Editing a minibinder against a VOC family protein

The target was a VOC family protein from Candidatus Bathyarchaeota archaeon: MANLRLEGALTFFYYNDLEEASDFYREVMGFERVMDLDWVKIYRIKDGAHLGLVNAEKGSHKPSPIKPVRLQLMVEDAQSWLDHLKGKGLKIDRDELHVGEELKIKAFTVKDPEGYSVEICEFITPYGL

The starting design was an 88-residue minibinder: MKLVGIIQLKLYGKTREEADELQEEYAKKLLAANKKELEELMEKFGVDPGLLEILKKAKRFKVEIFTEYVIKKENGYRATINANLLVD

Computed backbone of the complex, before any changes:
């Protein structure tokens, strides 16, 4: 039997200012850094799910002004996350979550220092995610 | 309008309150700036000279703040304001 088991997923985002991106994910988002090289830093979101931040001068890709990607963080309590991030100093103009009726979610979205979209999402209906 | 880059302002305070006040002050300055004032802000904060040249040649511009935060640093607090620059 072939061993086709996946051990996890790691997504890379590319940055002009790696240190600022690192500060945001470590200090504002609270992710744990698990690898730190001068040109790449890897943060754990949870077991098996990671985000890598890459210095664009050293990486295989250059960031573009428009980022057609979204990091979706699935949480048990999106309102608590909204309050938490505001308390950590992230400026968010709203006190309420938006409700996505088709996907049956409550969520809010922020941008990281270079415009990558990060959405905190609570599923109102469990989907097994 | 076309998104041409990011203007990032970094502001340092000895206390969280000072950094918060600087963030509020400069966010207001950034959003209210006319073209000359924006050029001066970009020069003051060392924003990419290429982006500054694009602004100088533009007919119209727009600034859109998309994230702001304050974080603790070793010897104080740093406020960061990130804004899109759009031009025609």
């Amino acid at each position: 039997m072939a061993n086709l088991r996946l051990e996890g997923a790691l997504t890379f985002f590319y940055y002009n200012d790696l240190e600022e991106a690192s500060d945001f994910y470590r200090e504002v988002m609270g992710f744990e850094r698990v690898m730190d090289l001068d040109w790449v830093k890897i943060y754990r979101i949870k077991d098996g799910a990671h985000l890598g931040l890459v210095n664009a001068e050293k990486g295989s890709h250059k960031p573009s002004p428009i980022k057609p990607v979204r990091l979706q963080l699935m949480v048990e309590d999106a309102q608590s996350w909204l309050d938490h991030l505001k308390g950590k100093g992230l400026k968010i103009d709203r006190d309420e979550l938006h409700v996505g009726e088709e996907l049956k979610i409550k969520a809010f979205t922020v941008k990281d220092p270079e415009g990558y979209s990060v959405e905190i999402c609570e599923f109102i209906t469990p989907y097994g995610l | 309008m076309k998104l041409v880059g990011i203007i990032q302002l970094k502001l340092y305070g000895k206390t969280r309150e000072e950094a918060d006040e600087l963030q509020e002050e400069y966010a207001k300055k950034l959003l209210a700036a006319n073209k000359k004032e924006l050029e001066e802000l970009m020069e003051k904060f060392g924003v990419d000279p290429g982006l500054l040249e694009i602004l100088k040649k533009a007919k119209r511009f727009k600034v859109e703040i998309f994230t702001e935060y304050v974080i603790k640093k070793e010897n104080g607090y740093r406020a960061t304001i990130n804004a899109n620059l759009l031009v025609d």

All structures and outcomes here were computed rather than measured, so every effect on binding is a prediction.

The first candidate carried K72P, in the binder's second strand, where the lysine had no steady contact with the target. Predicted affinity was essentially unaltered, and the starting design remained the incumbent. The proline only grazed target E27, so neither residue seemed to contribute much.

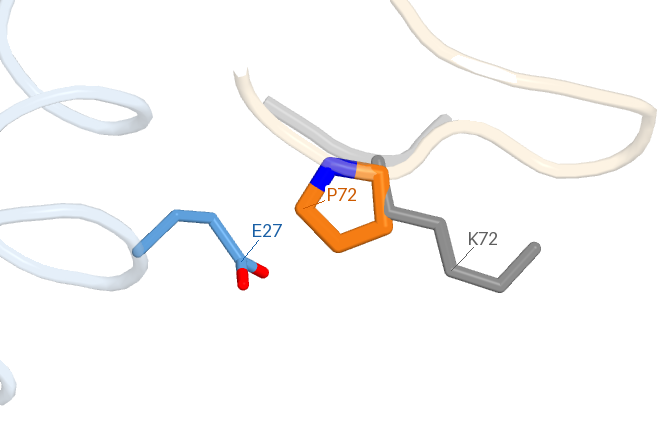
K72P beside target E27, with the old side chain gray, the new one orange and target residues blue. Each close-up shows one of several predicted models, with close polar atoms joined by dashes; a bond that most other predictions lack is treated as absent in the text.

L86E replaced a third-strand leucine that made no lasting contact with the target. After this edit, the binder was predicted to hold on more tightly, and the candidate became the incumbent. The glutamate did not engage the target either, although binder I71 gained contact with target V28. The effect may have been indirect; the contacts did not establish a cause.

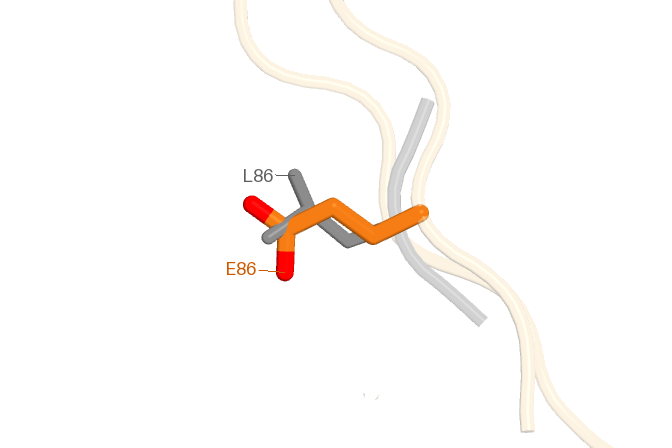
L86E, with no target residue close enough to be drawn.

Q8R changed a first-strand glutamine that rested against target E20. As a result, modelled affinity was gained, and the edit was carried forward. The arginine still lay against E20, and added a salt bridge to target D17 and a hydrogen bond to the backbone of target P113. Its length and positive charge probably let it link this acidic patch to the neighboring loop.

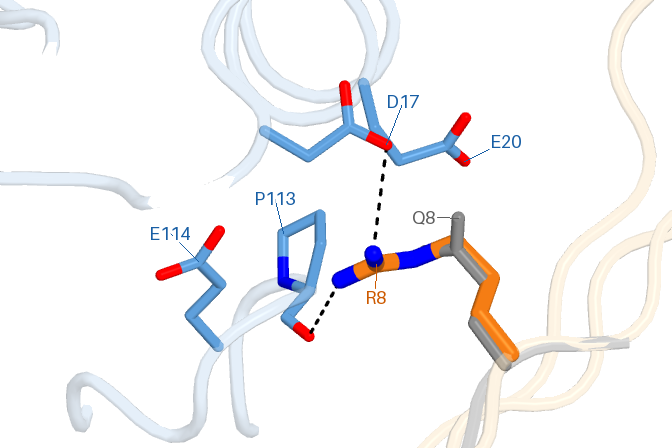
Q8R with target D17, E20, P113 and E114.

The next candidate paired L3P, at a first-strand leucine touching target P65, with R78K, at a third-strand arginine salt-bridged to target E20 and D23. Computed affinity increased relative to the incumbent, and both edits were kept. Each new residue retained its predecessor's partners. Binder T80 settled against target E20, while binder K73 came near the like charge of target R26. These small shifts did not clearly explain the gain, and neither edit could be credited alone.

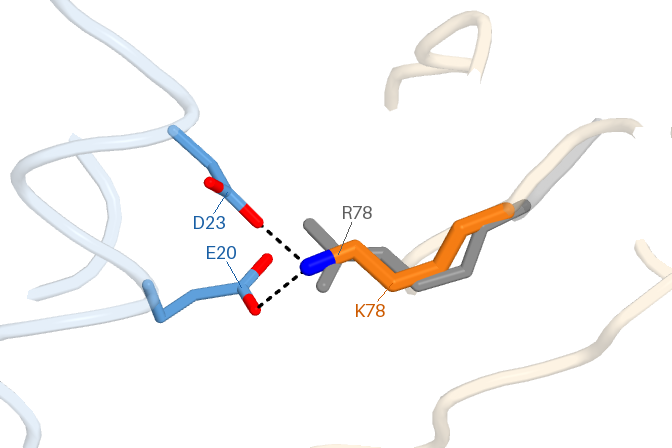
R78K with target E20 and D23.

E68I and N82S came together. In the binder's second strand, E68 lay against target K91 and shared a backbone hydrogen bond with it; in the third, N82 just brushed target P113. The prediction classed the pair as affinity-reducing, and it was dropped. I68 still touched K91 but lacked the backbone bond, and S82 remained marginal. Among other shifts, binder V70 moved its backbone hydrogen bond from target G89 to K88, and binder I71 lost target V28. The second strand may have paired less well with the target, though the two edits were not separated.

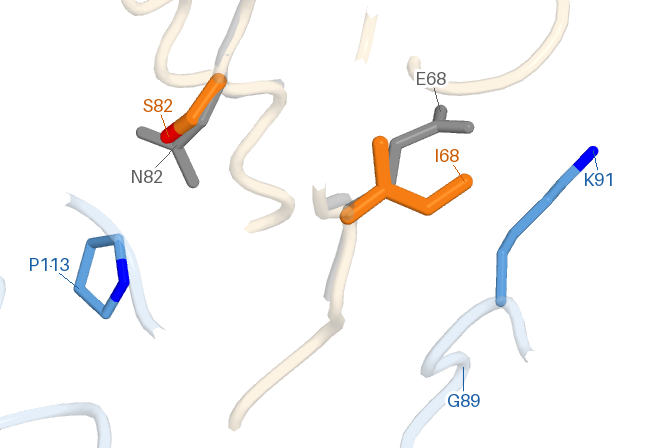
E68I and N82S with target G89, K91 and P113.

Y69H altered a second-strand tyrosine that nestled among target F24, V28, L90 and P113 and hydrogen-bonded to target E20. Predicted affinity was compromised, so the tyrosine stayed. Histidine kept only F24 and V28, and binder T80 also lost its hold on E20. The smaller, more polar ring apparently could not both fill the hydrophobic pocket and reach the glutamate.

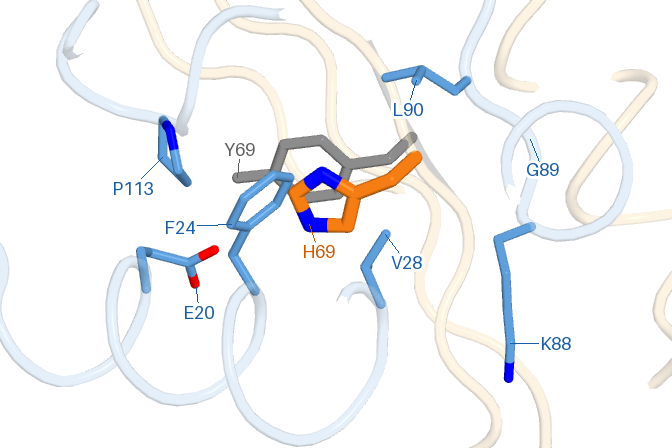
Y69H with target residues including E20, F24, V28, L90 and P113.

K78E reversed the charge of the binder lysine that bridged to target E20 and D23. The modelled binder held on about as tightly as the incumbent, which stayed in place. Both bridges vanished and the new carboxylate sat near E20, while binder E68 gained a salt bridge to target K91. Either that compensated, or the original bridges were worth little.

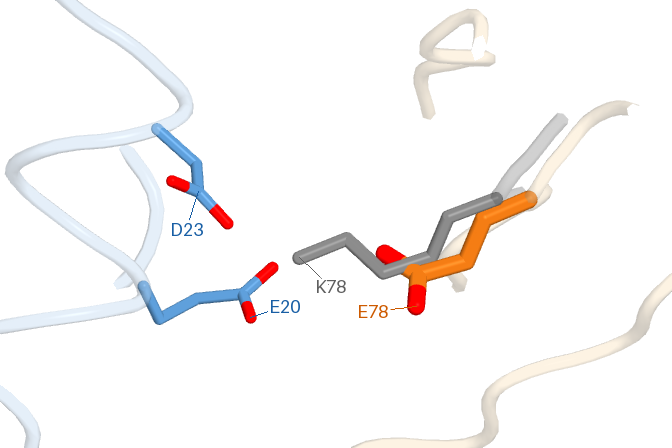
K78E with target E20 and D23.

K10V removed a first-strand lysine that formed salt bridges with target D17 and E20. Predicted affinity was neither appreciably gained nor lost, and the edit was not kept. Valine made no steady contact with the target. The lysine seemed dispensable, perhaps because binder R8 already engaged the same acidic residues.

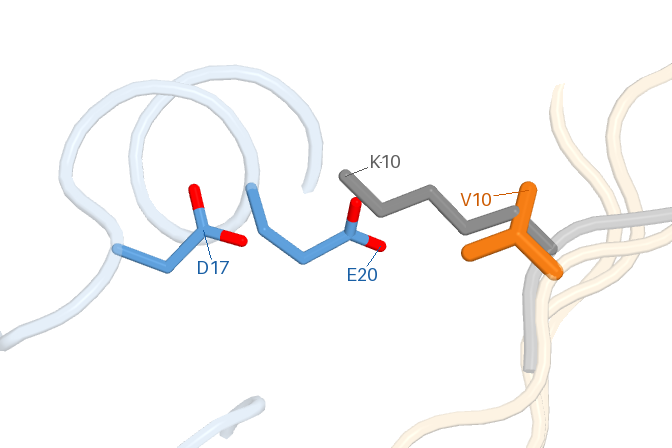
K10V with target D17 and E20.

I6F put an aromatic ring in the first strand, where isoleucine leaned on target E114. Computed affinity decreased relative to the incumbent, and I6 was retained. Phenylalanine still touched E114, binder R8 gained a salt bridge to that residue, and binder T80 lost its packing against target E20. The ring may have been too bulky, but the contacts gave no clear explanation.

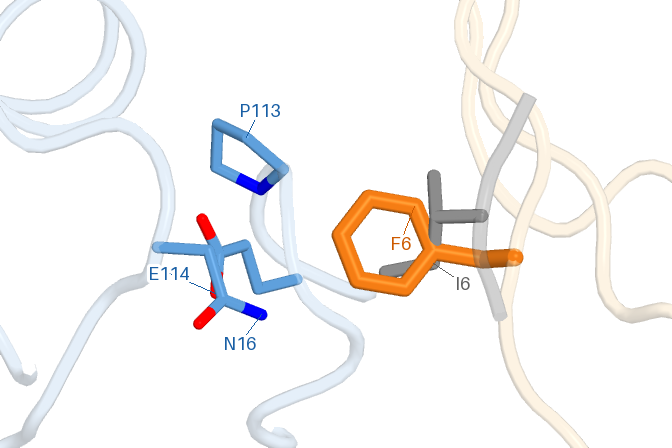
I6F with target N16, P113 and E114.

T67N changed a second-strand threonine that lay against target K111 and hydrogen-bonded to its backbone. The edit was classed as affinity-reducing in the prediction and set aside. Asparagine kept the hydrogen bond but leaned on target D112 and P113 instead. Despite new polar contacts elsewhere, binder Y69 lost target L90 and binder I71 lost target V28, suggesting that the different shape unsettled the neighboring hydrophobic contacts.

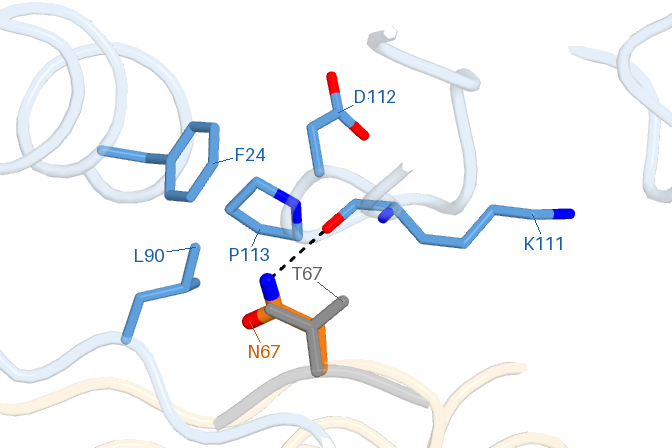
T67N with target F24, L90, K111, D112 and P113.

K10H revisited the binder lysine paired with target D17 and E20. Predicted affinity was effectively unaltered, and the incumbent stood. Histidine traded the salt bridges for a hydrogen bond to E20. Together with the valine result, this suggested that position 10 did not need a positive charge.

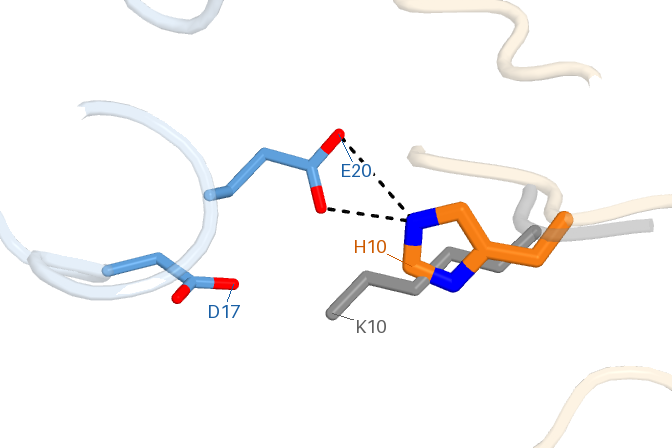
K10H with target D17 and E20.

K78M put an uncharged side chain in place of the lysine bridging target E20 and D23. Afterward the binder was expected to hold on about as tightly as the incumbent, and the edit was not adopted. Methionine found no steady partner, and the bridge from binder E68 to target K91 appeared again. Surface salt bridges often yield little net energy, because the charges must shed water to pair, and that may have applied here.

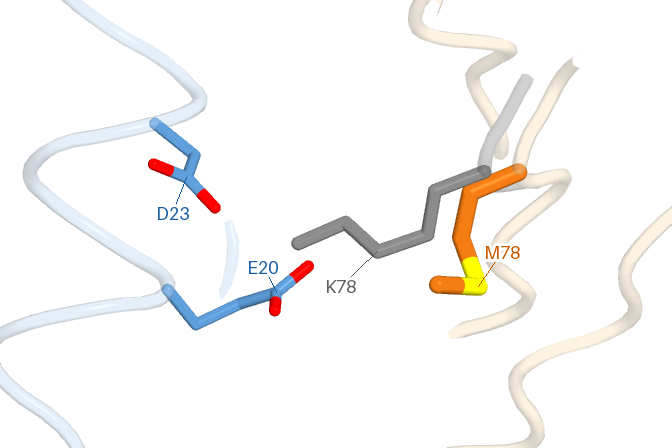
K78M with target E20 and D23.

Another candidate combined T67S, at the threonine bonded to the backbone of target K111, with I71K, at a second-strand isoleucine lying across target D23, E27 and V28. As a result, a great deal of predicted affinity was lost, and both edits were discarded. Serine preserved the threonine's contacts. K71 kept the isoleucine's neighbors and added salt bridges to target E20 and D23, while binder K78 lost its bridge to D23. Placing a charge against V28 was a plausible cost, but so was losing the threonine's methyl group, and neither edit was tested alone.

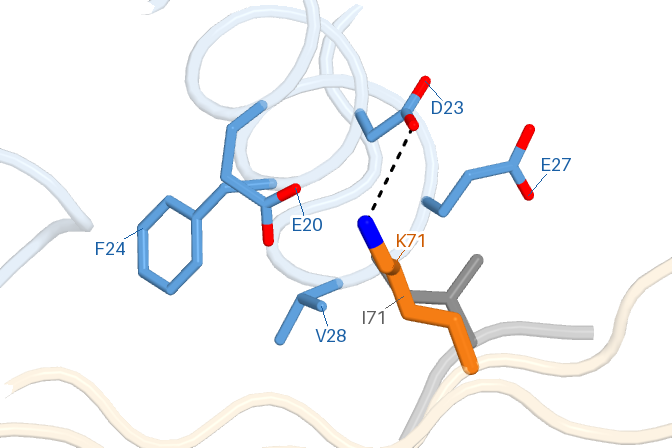
I71K with target E20, D23, F24, E27 and V28.

T67V and K78G removed, respectively, the binder hydroxyl bonded to target K111 and the side chain bridging target E20 and D23. This variant's computed affinity decreased relative to the incumbent, which was retained. Valine touched K111 without the hydrogen bond, and glycine made no steady contact. The tolerance of other replacements at position 78 pointed toward the missing bond, although glycine could also have loosened the third strand.

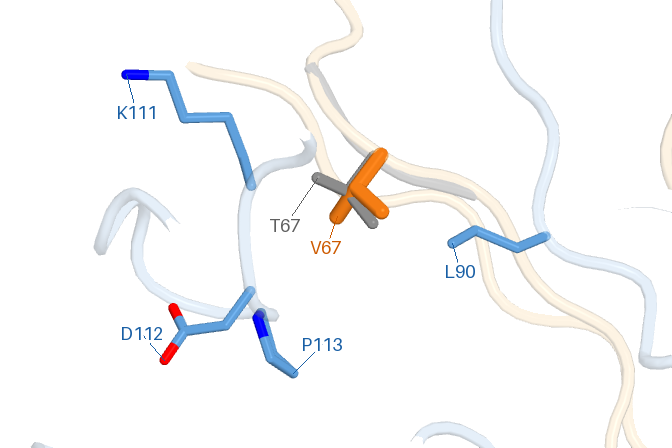
T67V with target L90, K111, D112 and P113.

K78H placed a histidine at the same binder lysine, opposite target E20 and D23. The prediction classed it as affinity-neutral, leaving the incumbent unchanged. Histidine had no lasting target contact, and binder E68 again paired with target K91. As with glutamate and methionine, giving up the lysine's bridges appeared to cost little overall.

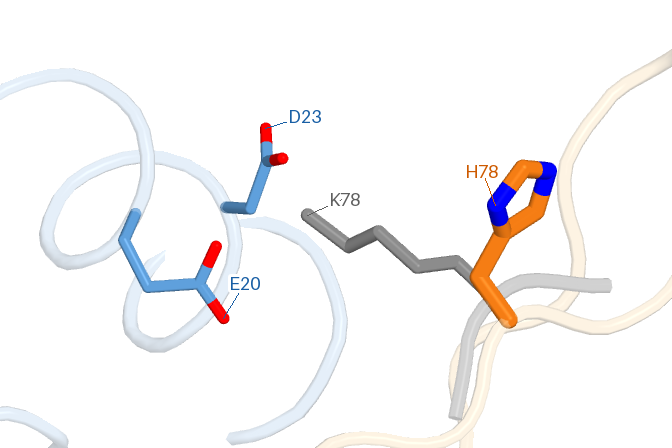
K78H with target E20 and D23.

Y69K exchanged the binder tyrosine seated among target E20, F24, V28, L90 and P113 for a flexible, charged side chain. Predicted affinity was severely compromised, and the edit was rejected. The candidate could not be placed reliably on the target, so no new contacts could be read. As with histidine, the likely problem was losing a large ring that fitted the pocket, here compounded by bringing a charge to a hydrophobic site.

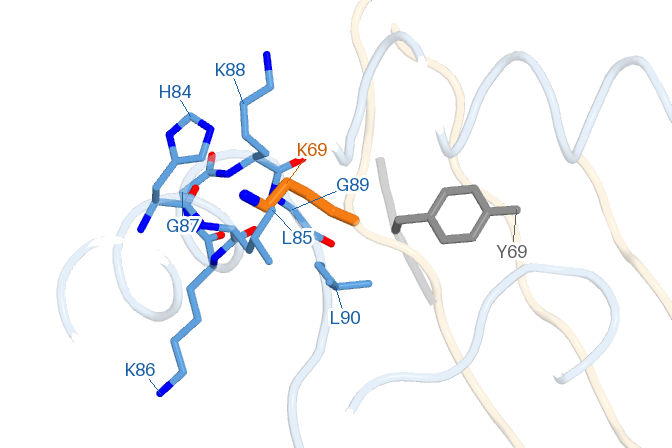
Y69K laid onto the earlier design's pose, with target residues H84 through L90.

I71D introduced a carboxylate where the binder's isoleucine covered target D23, E27 and V28. After this edit, the binder was predicted to hold on far more loosely than the incumbent, and I71 stayed. Aspartate still touched E27, but lost V28 and sat near the like charge of D23. Binder V70 again switched its backbone bond from target G89 to K88. Repulsion and lost hydrophobic contact probably both mattered, and the earlier candidate containing I71K was consistent with this site disfavoring either charge.

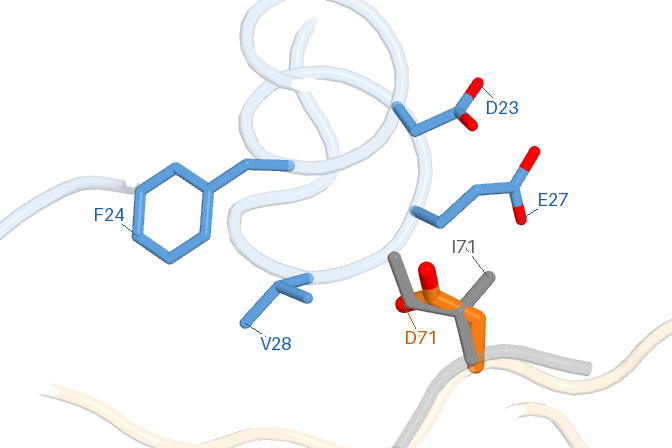
I71D with target D23, F24, E27 and V28.

The best design overall carried L3P, Q8R, R78K and L86E, and was predicted to bind far better than the start, with a confidently modelled interface: MKPVGIIRLKLYGKTREEADELQEEYAKKLLAANKKELEELMEKFGVDPGLLEILKKAKRFKVEIFTEYVIKKENGYKATINANLEVD

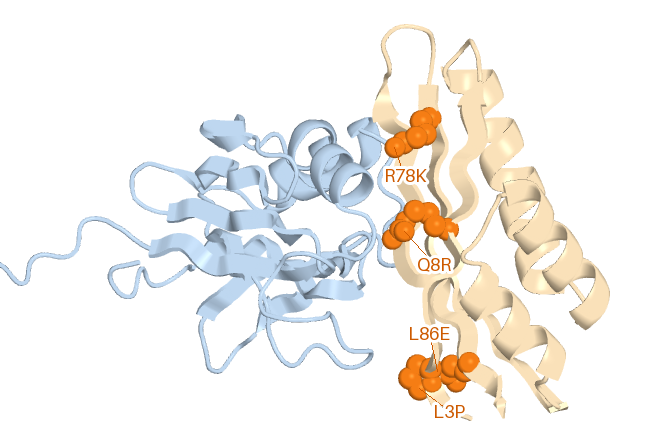
The whole final complex, with the target pale blue, the binder pale orange and side chains that differ from the start as orange spheres.

The predictions favored a binder anchored by its second strand, with backbone hydrogen bonds from binder E68 and V70 to target K91 and G89. Along that strand they favored tyrosine at 69, filling the target's F24, V28, L90 and P113 pocket while reaching E20; hydrophobic isoleucine at 71 against target V28; and compact threonine at 67, bonded to the backbone of target K111. Binder F66 also covered the adjoining target loop, but was never varied. In the first strand, they preferred arginine at 8, reaching target D17 and P113, and isoleucine over phenylalanine at 6. Glutamate at binder position 86 and the P3 and K78 pair were favored for less clear reasons.

Binder positions 10 and 78 each tolerated losing their salt bridges, so charge pairing alone was a poor guide. The predictions argued against a smaller or charged residue at binder position 69, a charge at 71, and edits that shifted the second strand's backbone pairing with the target.